# Side-chain changes in a minibinder against a staphylococcal MazG-like protein

A phenylalanine with a glycine for its neighbour marked the site on the target, a MazG-like family protein from Staphylococcus. Its ring lay in a hydrophobic patch bordered by mostly acidic side chains. All structures and outcomes described here were computed from a model, and none has been verified by measurement.

Target sequence: MTNELIDLTKKIEQWAEDRNLHTADPIKQFDKLVEEFGELVKGINKQDLDVIKDSIGDMFVVLVIMSKQTDNSMVRLLEEASVETLRPKHSTVGYILNLSDLGDLLSDRISFIMPQVYELNTDLVQTCGEYGLDFTHCVALAYDEIKDRKGKMIDGKFVKEADL

Starting binder: DEDEEIVEETRSDLEAIKGKVPGLDDESIDEIIDYLLEKRRKNNLSPEEWKREYKKVYKFLLKLAEFSEEEEEEQ

Folding the sequences together gives this model.
């Protein structure tokens, strides 16, 4: 992972903390992750690169927040050495397998999730390779969209400042 | 033969929900089964452990189908 990605991730972690997103229930965050994956699959089925790009970035942001919610750090994960793992031919299958494991851990209130988060990051990068996209760019676009958004997490939902 | 029976049961269940789950087609079902078989060989999973791994996948796919029908949720 690049230094640019690590720097973006630090900004996303700070953005989430400023808005109390890190204190919300990771099970609700997982529901958001599943929704974003559904959007990714729709983008893939339509071969809509803009939707694919947006979904990849959004999924990463959700994973960053979930890591904070479970007392982990995506920044720390990205700074660690990579370990090669067995990969499916298509990233869609990787997401299915890895999201299944992650959802199961979270439903049991297990906070030791970063191996699954690592595998999901690998799925995201694999999708980028499949569609000629740059993963760091997808994350930058997602951060650009959220960085000026105001509000705080209340009862597991993001409440815009206007609605506070 | 144990593997064959477990695989046939797994495939049947996945095929039954295929039309409800975005991204689930014959090729992805084959890949899921192949990956679970490799995980079983690599980690020496029993038939019971296979069923637990498979049930996680099935539960997630049902959840994905549910959210895909709802369509929402724009940021």
């Amino acid at each position: 992972m690049t230094n640019e990605l690590i720097d973006l991730t630090k900004k996303i972690e700070q953005w989430a903390e400023d808005r109390n997103l890190h204190t919300a229930d990771p099970i609700k965050q997982f529901d958001k992750l599943v929704e974003e994956f559904g959007e990714l699959v729709k983008g893939i089925n339509k071969q809509d690169l803009d939707v694919i790009k947006d979904s990849i970035g959004d999924m990463f942001v959700v994973l960053v927040i979930m890591s904070k919610q479970t007392d982990n750090s995506m920044v720390r994960l990205l700074e660690e050495a990579s370990v090669e793992t067995l990969r499916p031919k298509h990233s869609t299958v990787g997401y299915i397998l890895n999201l299944s494991d992650l959802g199961d851990l979270l439903s049991d209130r297990i906070s030791f999730i970063m191996p699954q988060v690592y595998e999901l990051n690998t799925d995201l990068v694999q999708t980028c390779g499949e569609y000629g996209l740059d993963f760091t760019h997808c994350v930058a676009l997602a951060y650009d969209e959220i960085k000026d958004r105001k509000g705080k997490m209340i009862d597991g939902k993001f409440v815009k400042e206007a609605d506070l | 033969d144990e593997d064959e029976e477990i695989v046939e049961e797994t495939r049947s269940d996945l095929e039954a929900i295929k039309g409800k789950v975005p991204g689930l087609d014959d090729e992805s079902i084959d890949e899921i089964i192949d990956y679970l078989l490799e995980k079983r060989r690599k980690n020496n999973l029993s038939p019971e452990e296979w069923k637990r791994e498979y049930k996680k996948v099935y539960k997630f796919l049902l959840k994905l189908a549910e959210f895909s029908e709802e369509e929402e949720e724009e940021q």

The 75-residue binder met this phenylalanine, target F37, with F60 and L64 of its third helix. Its second helix lay against target V93, I96 and L97. Each candidate was made by changing binder residues in the best design so far, called the template.

## 1. E31A and E71K

Judged against the starting template, E31A with E71K conferred improved predicted binding. Binder position 31 lost its hydrogen bond to target H90 but still touched V93. The charge reversal at 71 exchanged a salt bridge with target K42 for one with E39, plausibly suiting this acidic edge. Neither change was isolated, and both were carried forward.

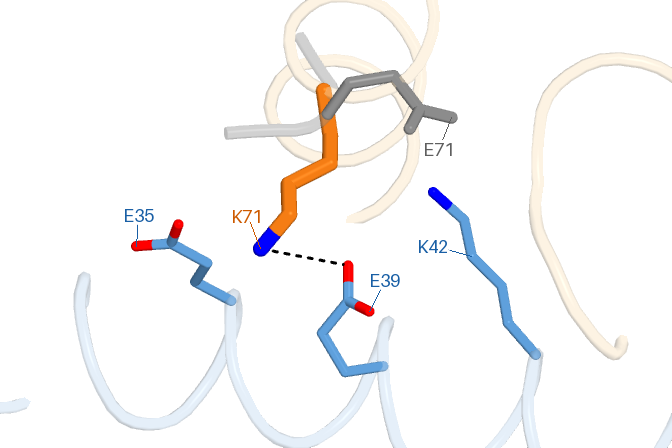
E71K beside target E35, E39 and K42, with the old side chain gray, the new one orange and target residues blue. Only one of the repeated predictions is pictured each time, with dashes for its possible hydrogen bonds; the text goes by what most predictions agree on, which may be fewer bonds.

## 2. K56R, F60I, L64W and S68Q

K56R, F60I, L64W and S68Q were predicted to weaken binding greatly. The model found no reliable placement for the candidate. In the template, which was retained, binder F60 and L64 both covered target V34 and F37, so shrinking one while enlarging the other may have spoiled their fit.

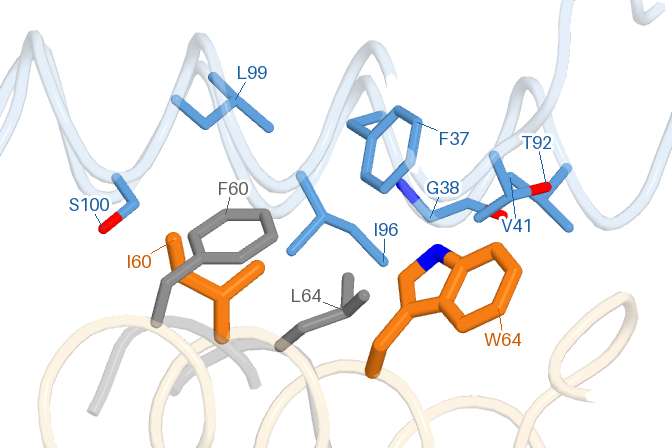
F60I and L64W among target residues including F37, I96 and L99.

## 3. A31V and L64T

For A31V with L64T, computed affinity went sharply down. No dependable complex emerged, and the template stood. Binder A31 had rested on target V93, and binder L64 on target V34 and F37. Threonine, shorter and more polar than leucine, probably covered that surface poorly, though valine could share the blame.

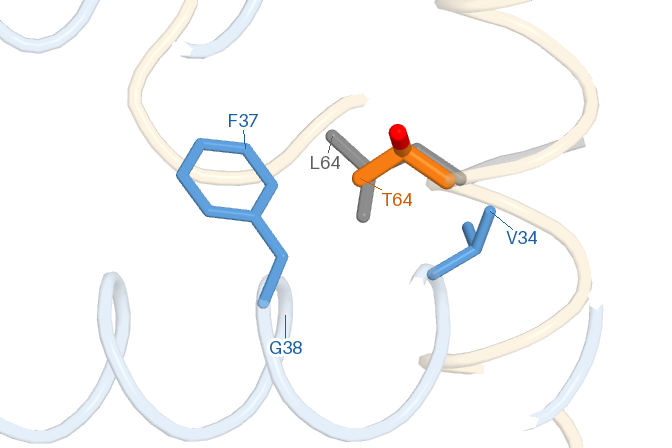
L64T laid onto the template's pose, near target V34, F37 and G38.

## 4. A31V, K56R, V57A and K63R

Relative to the template, A31V, K56R, V57A and K63R conferred greatly diminished predicted binding. Binder K56 and K63 had formed salt bridges with target D104 and D31, respectively, while binder V57 had grazed target I96, L97 and S100. The arginines preserved charge, but the candidate's placement was too uncertain to reveal a cause, and it was discarded.

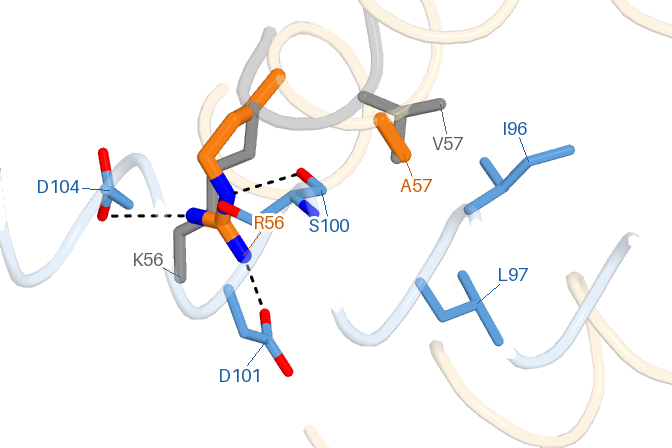
K56R and V57A with target I96, L97, S100, D101 and D104.

## 5. L64F and F67I

L64F and F67I strengthened modelled binding. Binder F64 kept leucine's contacts with target V34 and F37 and also reached G38, where the absence of a side chain probably left room for a ring. Binder I67 still met target D31 and V34 and added E35, while binder F60 gained target F30. Both changes entered the template, their separate contributions unresolved.

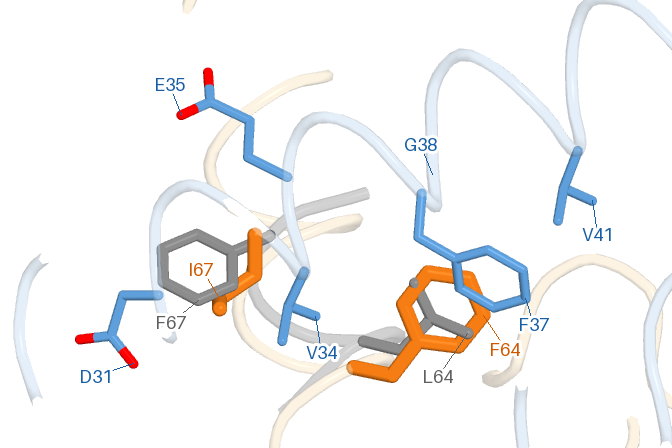
L64F and F67I against target D31, V34, E35, F37 and G38.

## 6. D34E and N43L

With D34E and N43L, computed affinity stayed about level. Neither of these second-helix positions held a lasting contact with the target before or after, which was consistent with the result. The template remained candidate 5.

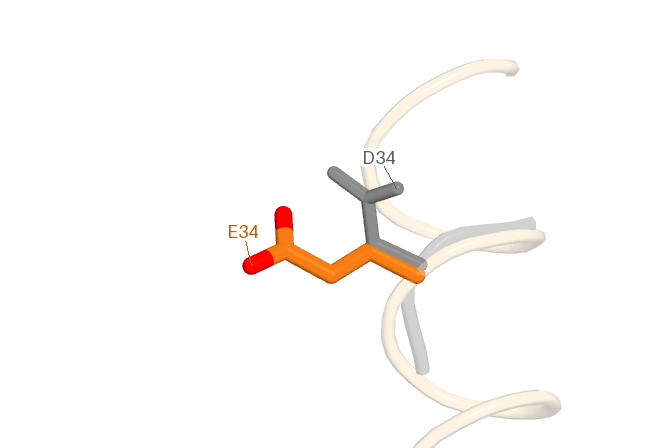
D34E, with no target residue near enough to draw.

## 7. Y35E, V57F, F64L and K71S

Compared with the template, Y35E, V57F, F64L and K71S gave much poorer predicted binding. Leucine at 64 kept target F37 but lost V34 and G38, and serine at 71 replaced a salt bridge to target E35 with a hydrogen bond to E39. Binder position 35 still touched target L97. The losses apparently outweighed the closer contact of binder F57 with target I96, L97 and S100, and nothing was kept.

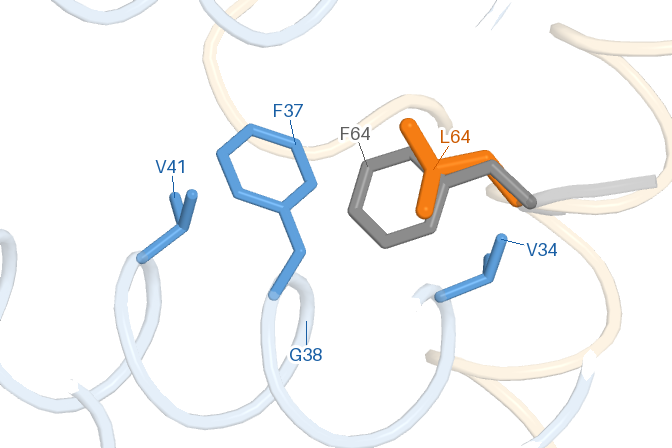
F64L beside target V34, F37, G38 and V41.

## 8. K56T and L61Y

K56T and L61Y weakened predicted binding severely. Binder K56 had lain against target D104, and binder L61 against target I96. Removing a positive charge near an acid, or crowding I96 with tyrosine, could have been responsible, but the model gave no trustworthy arrangement to examine. The template was unchanged.

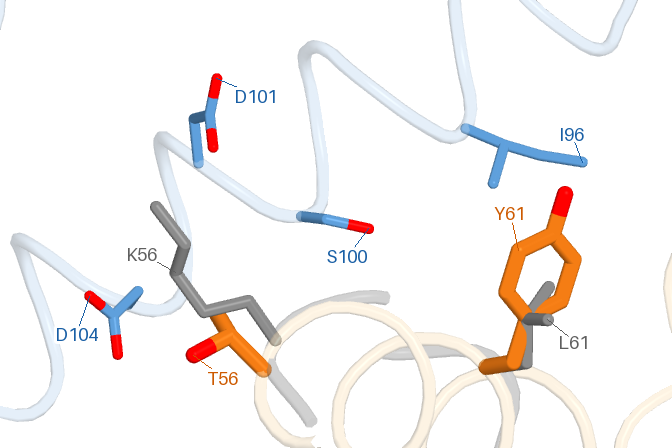
K56T and L61Y superimposed on the template's pose, with target I96, S100, D101 and D104.

## 9. V57L and K63Q

For V57L with K63Q, expected affinity fell steeply. Binder L57 settled against target L97. Binder Q63 still touched target F30 but offered D31 only a hydrogen bond in place of a salt bridge, and binder F60 lost target F37. Either the missing charge or disturbed hydrophobic packing could explain the decline, and both changes were dropped.

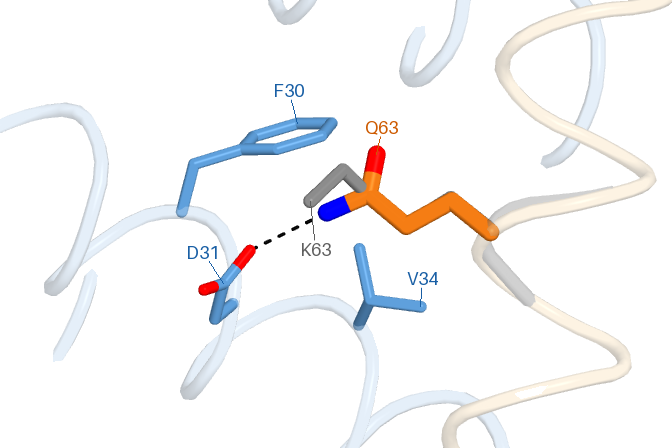
K63Q with target F30, D31 and V34.

## 10. A31V, Y35I, K63A and K71G

Judged against the template, A31V, Y35I, K63A and K71G conferred far weaker modelled binding. Binder V31 and I35 preserved the contacts with target V93 and L97, but removing the lysines eliminated salt bridges to target D31 and E35. Those losses were a likely cause, and glycine may also have loosened the third helix. The template was retained.

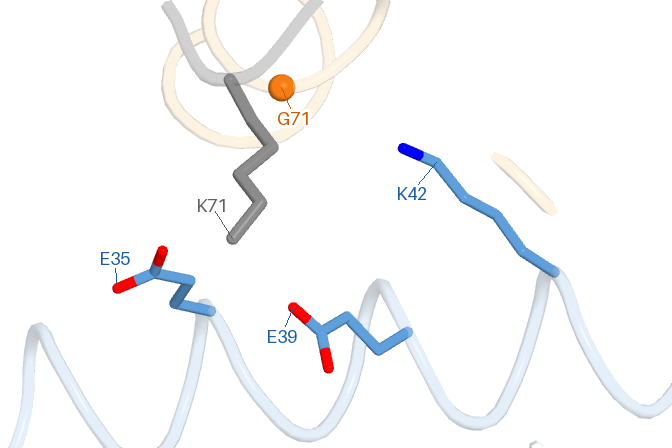
K71G near target E35, E39 and K42.

## 11. D1S, A31G, Y35E and S68M

D1S, A31G, Y35E and S68M were predicted to strengthen binding. Binder E35 formed a salt bridge with target K89 while keeping L97, and binder M68 reached target G38, where serine had made no stable contact. Binder G31 only brushed target V93, perhaps making room for binder I32 to regain target I96. Binder E72 also paired with target K42, while position 1 stayed off the interface.

All four changes were carried forward. Y35E had also appeared in the much poorer candidate 7, a reminder that a group's outcome cannot be assigned to one member.

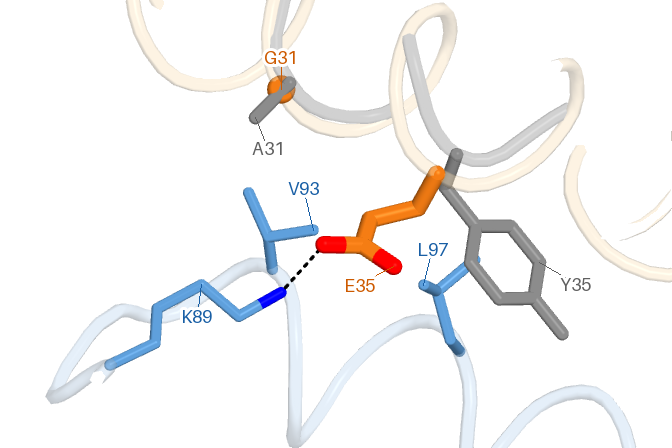
Y35E and A31G with target K89, V93 and L97.

## 12. G31T and F60L

With G31T and F60L, computed affinity dropped markedly. Binder L60 lost the ring's contact with target V34. Binder T31 pressed more closely on target V93, while neighbouring I32 lost target I96. Reduced coverage at 60 and added bulk at 31 were both plausible causes, and neither change was adopted.

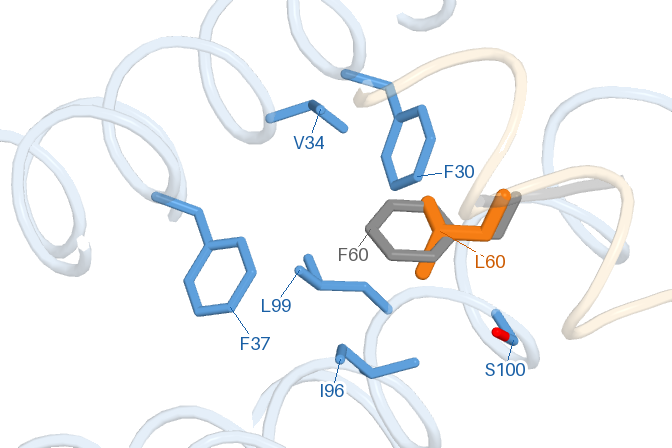
F60L amid target F30, V34, F37, I96, L99 and S100.

## 13. K39N, K59I, I67R and E72M

Set against the template, K39N, K59I, I67R and E72M conferred greatly reduced predicted binding. Binder K39 and E72 had formed salt bridges with target D101 and K42, which neutral replacements could not sustain. Arginine may also have fitted poorly where binder I67 had met target V34. The bound geometry remained unresolved, and the template stood.

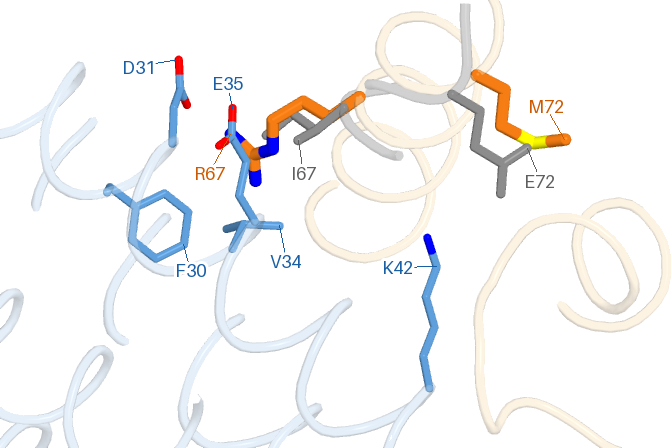
I67R and E72M laid onto the template's pose, near target D31, V34, E35 and K42.

## 14. T10S and Y54F

T10S and Y54F strengthened computed binding. Neither position, in the binder's first and third helices respectively, touched the target consistently before or after, so the contacts did not explain the gain. This candidate became the template.

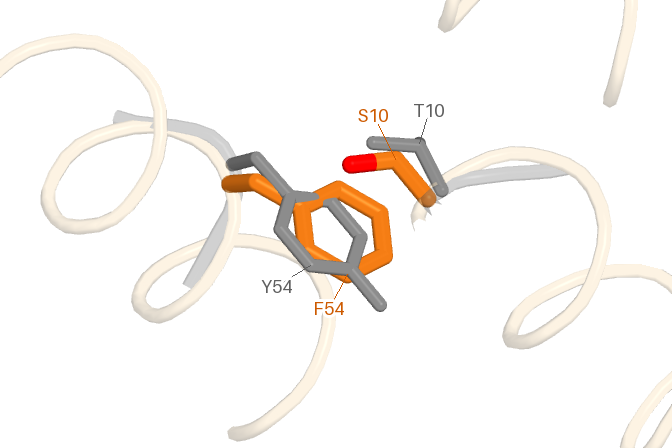
T10S and Y54F, with no target residue close enough to show.

## 15. K56R, V57L, L61W and K71A

For K56R, V57L, L61W and K71A, predicted affinity was far lower. Alanine could not maintain the salt bridges from binder K71 to target E35 and E39, and tryptophan may have been too large for leucine's place beside target I96. The candidate could not be positioned with confidence and was set aside.

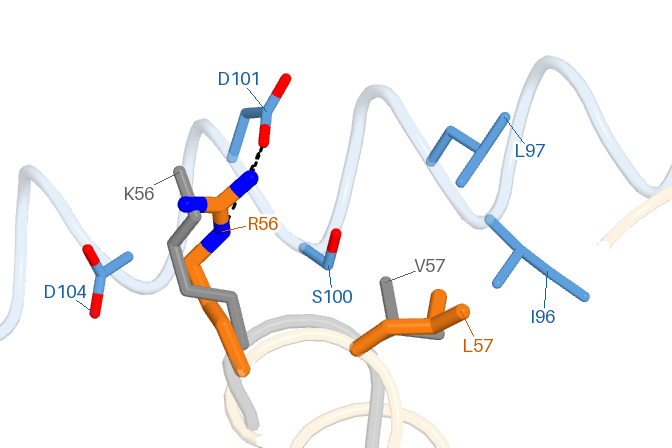
K56R and V57L beside target I96, L97, S100, D101 and D104.

## 16. F60N and F64L

Relative to the template, F60N with F64L conferred much diminished modelled binding. Binder N60 left the hydrophobic patch and hydrogen-bonded to target S100, while binder L64 met target F30 and V34 but no longer F37 or G38. The binder shifted, bringing its P22 onto target F37, G38 and V41. This suggested that the two rings had held it in register, and the changes were rejected.

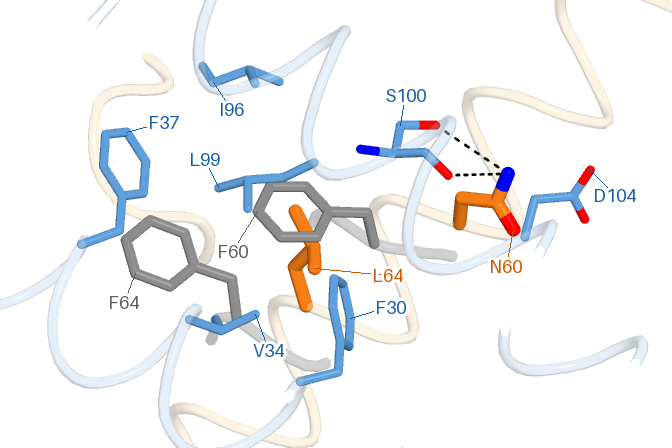
F60N and F64L with target residues including F30, V34, F37 and S100.

## The final design and the target's preferences

Candidate 14 was the best overall, with far better predicted binding than the starting design. It carried D1S, T10S, E31G, Y35E, Y54F, L64F, F67I, S68M and E71K.

Final binder: SEDEEIVEESRSDLEAIKGKVPGLDDESIDGIIDELLEKRRKNNLSPEEWKREFKKVYKFLLKFAEIMEEKEEEQ

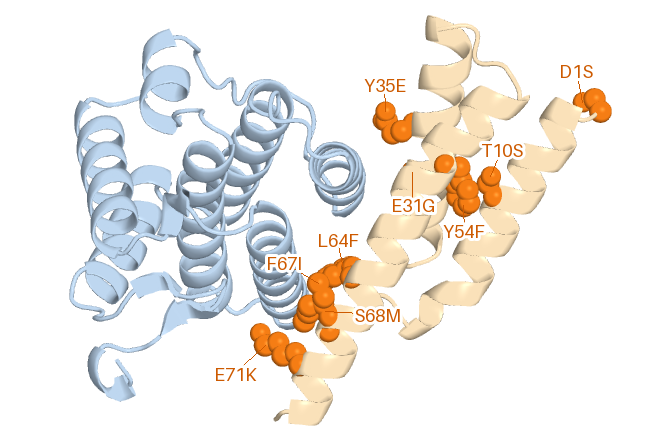
The final complex, with the target pale blue, the binder pale orange and side chains that differ from the start as orange spheres.

The predictions favored a hydrophobic centre on the binder's third helix. Phenylalanine at 60 spanned target F30, V34, F37, I96, L99 and S100, and phenylalanine at 64 covered target V34, F37 and G38. Binder L61, I67 and M68 surrounded them with medium-sized nonpolar side chains. On the second helix, the favored combination was a small residue at 31, isoleucine at 32 against target V93 and I96, and a side chain at 35 that reached target L97.

Around this centre, the predictions favored lysines facing acids: binder K56 with target D101, binder K63 with target D31, and binder K71 with target E35 and E39. They disfavored candidates that replaced these lysines, shrank either central ring, placed polar residues at 60 or 64, or put a bulky aromatic at 61. Because every candidate combined changes, these preferences were inferred from groups and were not established for any single residue.